# Reading a minibinder's interface with HPr

The target is the phosphocarrier protein HPr from an unclassified member of the Spirochaetota: MSRSGFAIIKSDRGIHARPSSEIAREALKYKSNITITYKGKSANAKDVLQLIILELFKDEKVEIIASGPDENEAFEVIKSILEKDFKFD

The starting binder is a 90-residue helical miniprotein: NLSFFEIEEILDKRGDGRGQKKELKKLFRKFKRFSDKEAAKLADIREKIKKAGKKERKRLEREKKKLKKEFDKVAKDLQKLQEEASREIQ

The predicted pose of the binder on its target:
Amino acid sequence: MSRSGFAIIKSDRGIHARPSSEIAREALKYKSNITITYKGKSANAKDVLQLIILELFKDEKVEIIASGPDENEAFEVIKSILEKDFKFD
Amino acid sequence: NLSFFEIEEILDKRGDGRGQKKELKKLFRKFKRFSDKEAAKLADIREKIKKAGKKERKRLEREKKKLKKEFDKVAKDLQKLQEEASREIQ
């Protein structure tokens, strides 16, 4: 069993190093496995390098699958960060 | 395999591998700056493509492809280093 759903990327520059770091650090607080998938490419949300390599851009729809004892909490938090409108200098 | 933040935490706790830890952190910091700069360039290119005629769009798409090829090469090298560090720790 797992929790799955979608997020739409809001940040103008997408999910590059800074947002990816925030996602990975937060994901590491959960026991669940968390996978983010876009157009057949997947990343372990706990691995900041895999997240950066996905190269997610604004308005792209991504799938989140969380599986584990805290899957619902993990899913909701990661979705929230992915949809955050990061501001850059 | 262990990710960068997991490797970093283990090396911090052990106190050994101080040179190896510093080198890995330096490389990752460099890559993060590269990723942030690439993201800014790609955002600019995406906006320019919206306004471009056929010839300029073709040029901008070529520039996008070159940036991605360059990024993928650096990313693969860093993934290999992360995997090697993960194996050495385990």

On the target's helices, the site offers hydrophobic Ala24, Leu28, Val48, Leu49, Ile52 and Ile53, along with Ala17, Arg18, Ser21 and Arg25. Target loops add Asp12, Arg13, His16, Asp47, Glu55 and Phe57, and a strand adds Lys41.

Every structure and binding outcome here is computed, and none comes from a measurement. Mutations are always in the binder, and each candidate is compared with the parent sequence, meaning the best design so far.

## Ser3Arg + Phe5Gln + Ala39Gln + Phe71Leu

Do these mutations disrupt the binder's association with the target?

Result: Yes, predicted association is severely disrupted.

No reliable complex emerges. In the parent sequence, Phe5 lies across target Ser21, Ala24, Arg25, Leu28 and Val48, a surface that polar glutamine would probably cover poorly. However, the candidate also alters Ser3 by target Lys46 and Asp47, Ala39 against target His16, and Phe71 against target Ile52, so we cannot blame any one mutation.

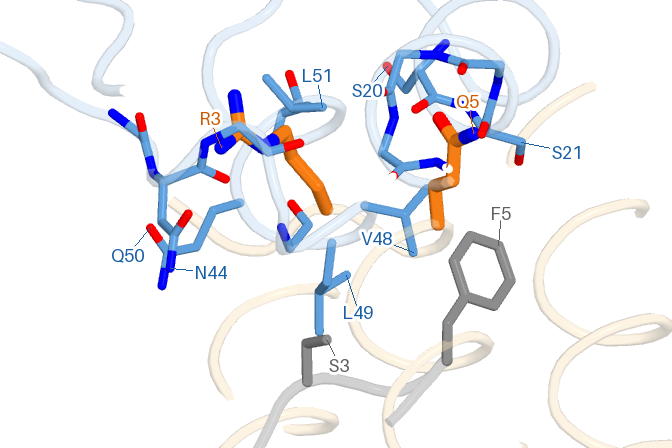
Phe5Gln and Ser3Arg near target Ala24, Arg25, Asp47 and Val48, laid onto the parent's pose, with old side chains gray, new ones orange and target residues blue. The close-ups each come from a single predicted structure, whose polar contacts are dashed; the discussion ignores those that don't recur across predictions.

## Asp36Leu + Arg46Lys

Does this candidate show enhanced affinity over the parent sequence?

Result: No, predicted affinity is diminished.

Asp36, on the binder's second helix, hydrogen-bonds to target His16 and the backbone of target Ala17. Leucine rests against target His16 and Asp89, but its side chain cannot form such bonds. Meanwhile, Lys46 only grazes target Phe57, where arginine lay against it. Either loss could matter.

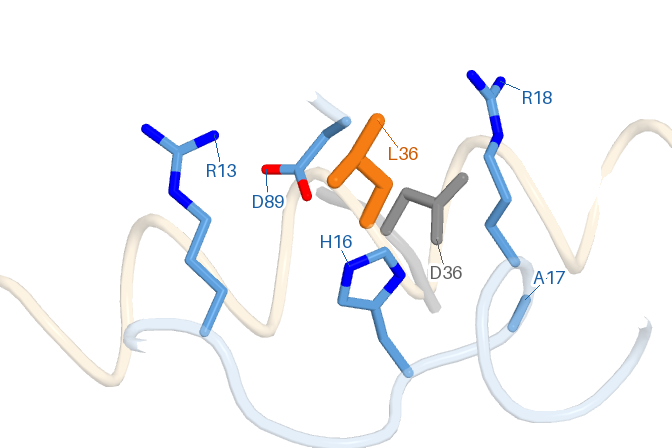
Asp36Leu beside target His16, Ala17, Arg18 and Asp89.

## Ser35Ala

Does Ser35Ala cost us anything in binding to the target?

Result: Yes, some binding is expected to be lost.

Ser35 nestles against target Ala17 and hydrogen-bonds to its backbone. Alanine lacks the hydroxyl and merely brushes target Ile52. A new salt bridge between binder Arg46 and target Glu60 does not compensate, which suggests that the serine's small, well-placed polar group is valuable.

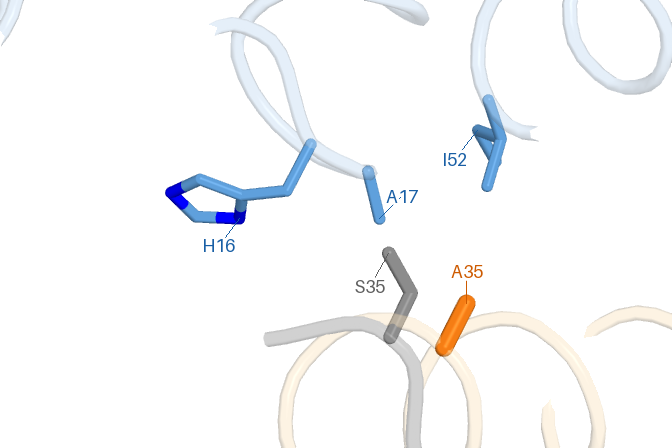
Ser35Ala with target His16, Ala17 and Ile52.

## Gln79Leu

How should we characterise the effect of Gln79Leu on binding?

Result: Neutral; modelled binding is essentially unaltered.

On the binder's third helix, Gln79 touches target Leu49 and Ile53, while leucine keeps only Ile53. Binder Lys32 also ceases to crowd the like-charged target Arg25. Making a side chain more hydrophobic apparently brings no automatic reward, even beside hydrophobic partners. The starting design remains the parent sequence.

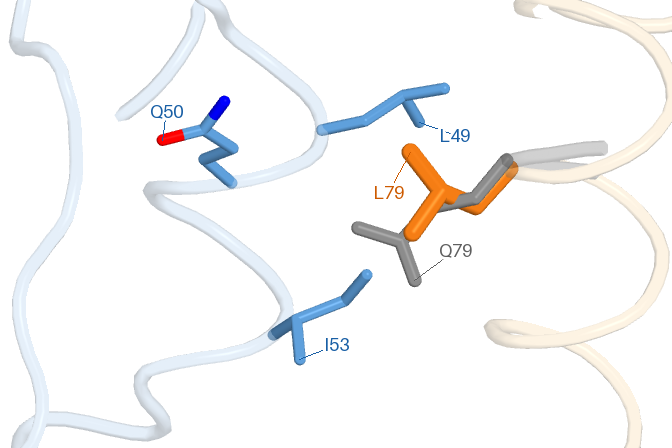
Gln79Leu near target Leu49, Gln50 and Ile53.

## Asp36Leu

True or false: compared with the parent sequence, Asp36Leu alone changes binding very little.

Result: False; predicted binding deteriorates.

Leucine again trades the hydrogen bonds to target His16 and Ala17 for packing against target His16 and Asp89. With Arg46 untouched, we can now say that this mutation is enough to cause a decline, even though binder Lys32 moves clear of target Arg25. The likely reason is that this spot needs a hydrogen-bond acceptor.

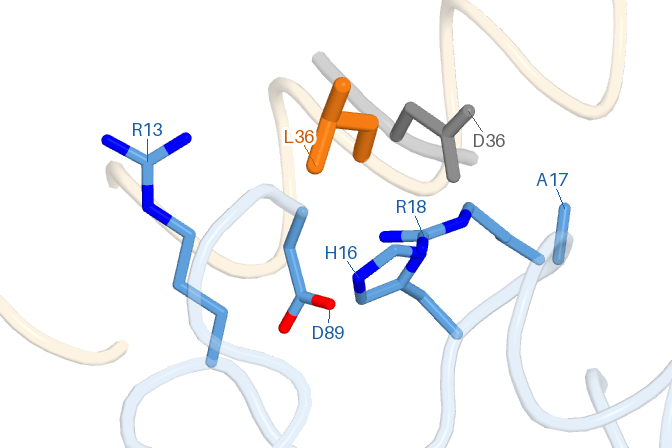
Asp36Leu among target Arg13, His16, Ala17 and Asp89.

## Phe4Leu + Phe31Tyr + Asp36Leu + Arg46Asp

Does this combination disrupt association with the target?

Result: Yes, the disruption is predicted to be large.

The binder has no dependable placement. We already know that Asp36Leu is unfavourable. In addition, Tyr31 adds a hydroxyl to the ring that meets target Leu49 and Ile52, and Asp46 shortens the side chain that reaches target Phe57. Phe4 has only a glancing contact with target Val48. Their separate shares remain unknown.

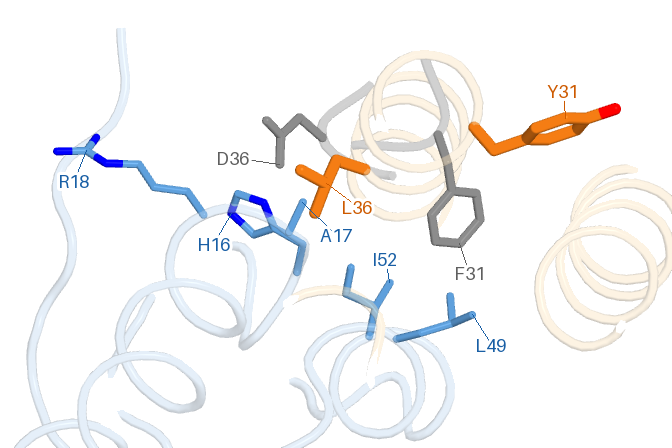
Asp36Leu and Phe31Tyr laid onto the parent's pose, near target His16, Ala17, Leu49 and Ile52.

## Glu6Ala + Phe71Tyr

Does this pair enhance affinity relative to the parent sequence?

Result: No, computed affinity is greatly diminished.

Glu6 ordinarily leans on target Leu28, and Phe71 on target Ile52, but this candidate yields no trustworthy complex. Alanine may be too short for the first contact, or tyrosine's hydroxyl may be buried without a partner at the second. Neither mutation is tested alone.

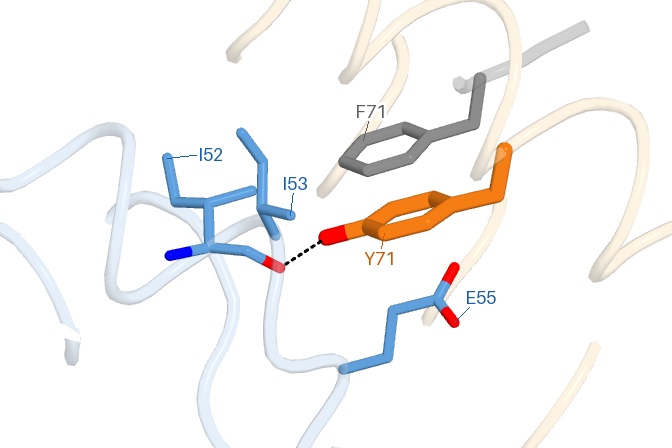
Phe71Tyr beside target Ile52, Ile53 and Glu55.

## Ser3Lys + Phe28Tyr + Phe31Leu + Asp36Ser

Do these mutations cost us any binding?

Result: Yes, a great deal is predicted to be lost.

The docking becomes too uncertain to read. In the parent sequence, Phe28 and Phe31 together cover target Val48, Leu49 and Ile52; here one ring gains a polar group and the other is removed. The hydrogen-bonding Ser3 and Asp36 change too, so the hydrophobic and polar contacts may both suffer.

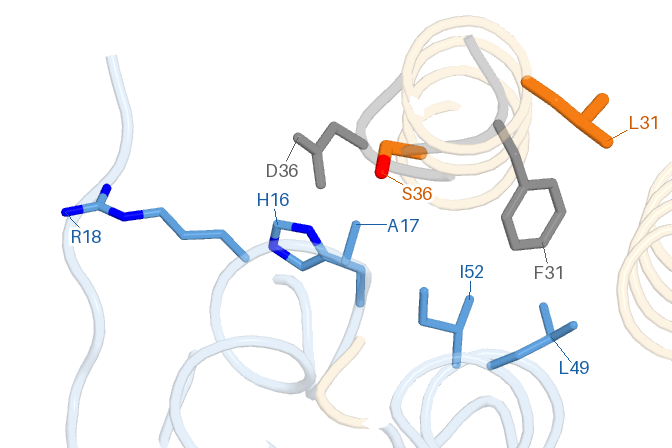
Asp36Ser and Phe31Leu laid onto the parent's pose, with target His16, Ala17, Leu49 and Ile52.

## Phe31Pro

What effect does Phe31Pro have on binding to the target?

Result: Strongly unfavourable; modelled binding suffers badly.

This mutation alone leaves no credible bound arrangement. It removes the ring from target Leu49 and Ile52. It also puts proline, which cannot donate a backbone hydrogen bond, inside the binder's second helix. Lost packing and a distorted helix are both plausible causes.

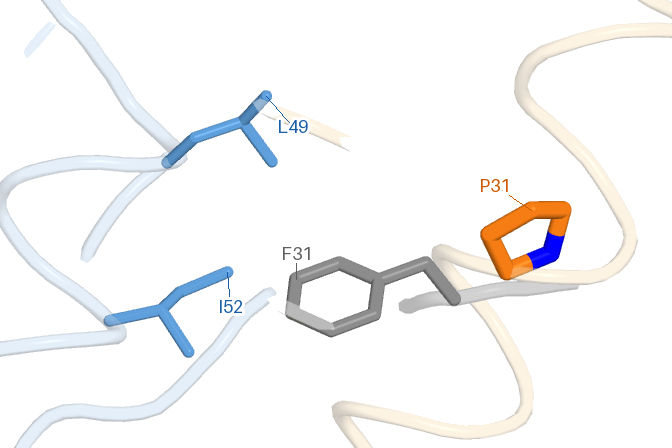
Phe31Pro facing target Leu49 and Ile52.

## Glu47Lys

True or false: Glu47Lys makes little difference to binding.

Result: False; predicted binding improves.

Neither glutamate nor lysine at this second-helix position keeps a steady hold on the target, so the contacts do not explain the gain. The charge reversal might act within the binder or at long range. This candidate becomes the parent sequence.

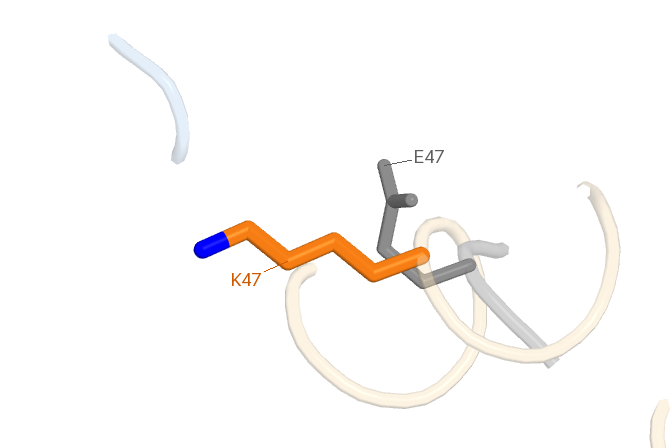
Glu47Lys, with no target residue near enough to be drawn.

## Phe5Leu + Ala40Gly + Arg46Asp + Asp72Val

Do these mutations disrupt association?

Result: Yes, computed association is heavily disrupted.

The binder shifts on the target. Leu5 retains target Ala24, Arg25 and Leu28 but misses Ser21 and Val48, which phenylalanine reaches. Gly40 lets go of target Arg13, Asp46 leaves target Phe57, and the unmutated Asp36 loses its bonds to the backbone of target Ala17 and Arg18.

There are compensations: Val72 touches target Glu55 without aspartate's charge repulsion, and binder Lys68 picks up target Phe57. The scattered losses seem to outweigh them.

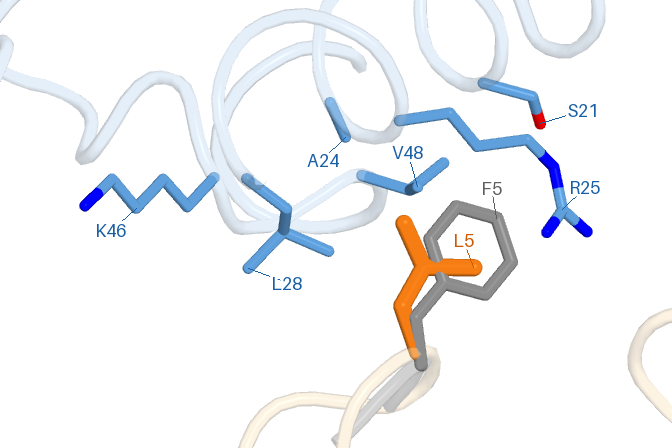
Phe5Leu against target Ser21, Ala24, Arg25, Leu28 and Val48.

## Lys32Met + Leu78Met

Does this candidate show greater affinity than the parent sequence?

Result: Yes, predicted affinity is enhanced.

Lys32 touches target Ala17, whereas Met32 reaches target Ile52 as well. An uncharged, flexible chain plausibly suits this nonpolar spot better. Met78, on the third helix, keeps leucine's contact with target Leu49. The visible gain is at position 32, but the credit belongs to the pair, and both mutations are carried forward.

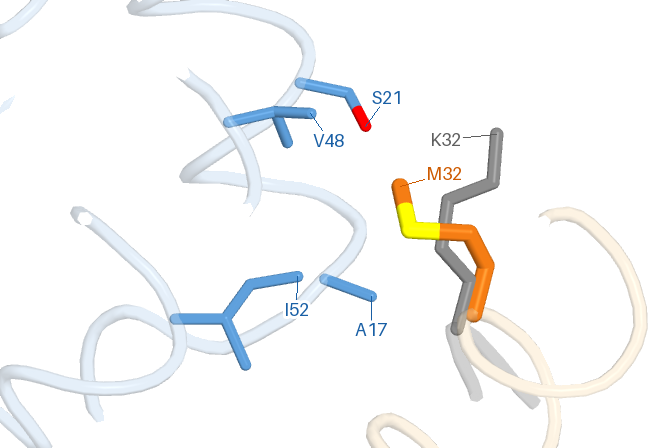
Lys32Met with target Ala17, Ser21, Val48 and Ile52.

## Ser3Gly

Does Ser3Gly cost us anything in binding?

Result: No, the model shows a gain in binding.

Ser3, in the binder's opening loop, hydrogen-bonds to the backbone of target Lys46 and sits against target Asp47. Glycine gives up that bond and scarcely meets Asp47, so the contacts offer no explanation. A freer loop may let the neighbouring helix settle better. Gly3 joins the parent sequence.

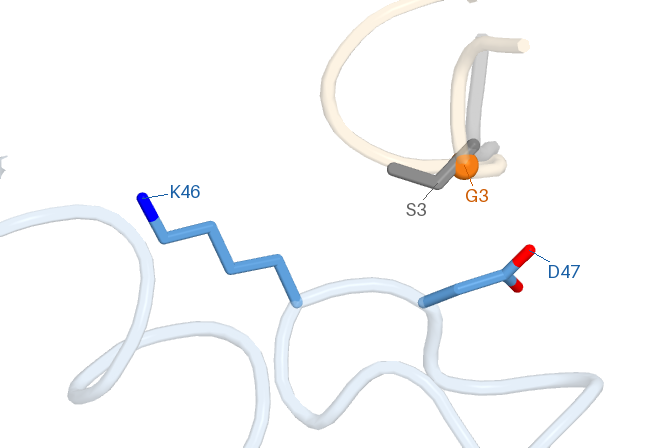
Ser3Gly next to target Lys46 and Asp47.

## Glu6Gln

How would you characterise the effect of Glu6Gln?

Result: Neutral; expected binding is much the same.

Glutamine lies against target Leu28 just as glutamate does. The two are similar in size, so this first-helix contact probably does not depend on charge. The parent sequence keeps Glu6.

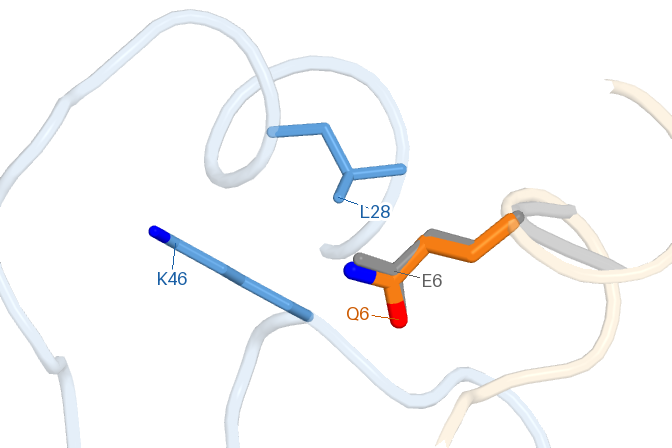
Glu6Gln near target Leu28 and Lys46.

## Leu2Phe + Phe4Gln + Met32Glu + Ala39Val

True or false: these mutations leave binding nearly unchanged.

Result: False; predicted binding deteriorates sharply.

No convincing complex is found. In the parent sequence, Leu2 skims target Asp47, and Phe4 skims target Asp47 and Val48. Glu32 puts a charge where methionine meets target Ala17, and Val39 brings a branched side chain, less suited to helices, up against target His16. These last two are reasonable suspects, though neither is isolated.

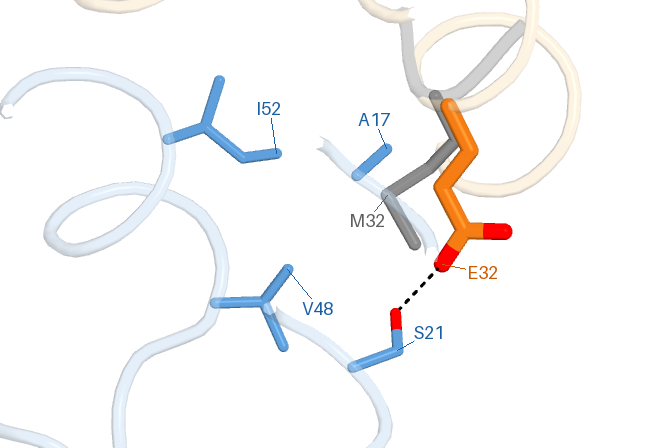
Met32Glu beside target Ala17, Ser21, Val48 and Ile52.

## Arg14Thr + Gly19Pro + Phe28Met + Glu38His

Does this combination disrupt association with the target?

Result: No, association is predicted to be promoted.

Glu38 has no steady target partner, but His38 hydrogen-bonds to target Glu55, replacing an acid with a donor near a negative charge. Met28 keeps phenylalanine's contact with target Leu49 and gives up Val48, which binder Met32 now covers. Positions 14 and 19 stay off the interface, and binder Lys68 draws near the like-charged target Lys41.

The new bond and the repacking may both help, but we can only credit the set. All four mutations enter the parent sequence.

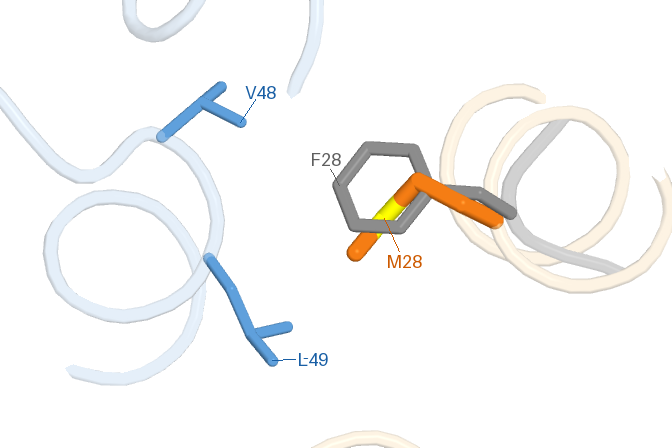
Phe28Met opposite target Val48 and Leu49.

## Ala40Val

Does Ala40Val enhance affinity over the parent sequence?

Result: No, modelled affinity is comparable.

Alanine and valine both rest on target Arg13. There seems to be room for the extra bulk on this part of the second helix, but it finds no new partner. Ala40 stays.

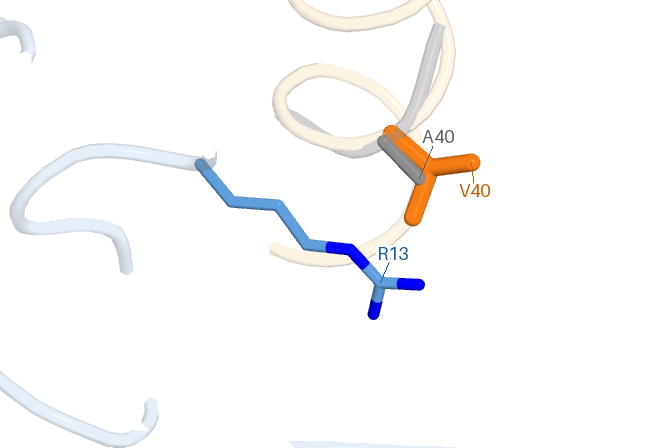
Ala40Val alongside target Arg13.

## Met78Ile

Does Met78Ile cost us any binding?

Result: No appreciable cost; predicted binding holds.

Isoleucine meets target Leu49, as methionine and leucine do, which suggests that several aliphatic shapes fit here. Binder Lys68 moves away from target Lys41 without evident benefit. The parent sequence retains Met78.

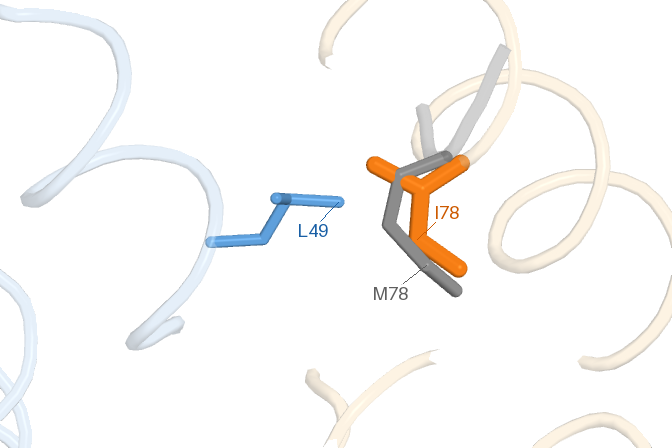
Met78Ile against target Leu49.

## The resulting design and the target's preferences

The best design overall carries Ser3Gly + Arg14Thr + Gly19Pro + Phe28Met + Lys32Met + Glu38His + Glu47Lys + Leu78Met. It is predicted to bind far better than the starting design, with a confidently modelled interface.

Its sequence is: NLGFFEIEEILDKTGDGRPQKKELKKLMRKFMRFSDKHAAKLADIRKKIKKAGKKERKRLEREKKKLKKEFDKVAKDMQKLQEEASREIQ

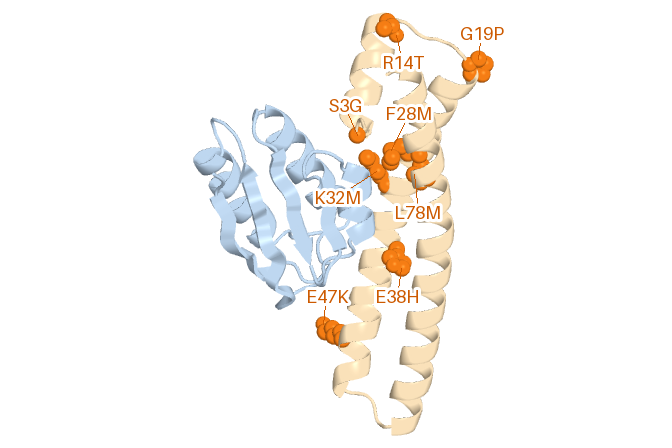
The final complex, with the target pale blue, the binder pale orange and side chains that differ from the start as orange spheres.

The predictions favour nonpolar cover for the target's Val48, Leu49, Ile52 and Ile53, supplied by binder Met28, Phe31, Met32, Phe71, Ala75 and Met78. Binder Phe5 extends that cover to target Ala24 and Leu28. Every candidate that replaces Phe5, Phe31 or Phe71 fares much worse, although only Phe31Pro is tested alone.

Around target His16, Ala17 and Arg18, the predictions favour short hydrogen-bonding side chains, and the individual mutations of binder Ser35 and Asp36 give the clearest evidence. Near target Glu55, the best design offers a donor in His38 and a positive charge in Lys68, while its long Arg46 reaches target Phe57. Binder positions 6, 40, 78 and 79 tolerate the substitutions tried singly there, and Gly3 and Lys47 are favoured for reasons the contacts do not reveal.

The computed outcomes argue against nonpolar replacements for binder Ser35 or Asp36 and against proline at position 31. More tentatively, they discourage shrinking the aromatic side chains at binder positions 5, 31 and 71, or adding polar groups where the binder covers the target's hydrophobic helices.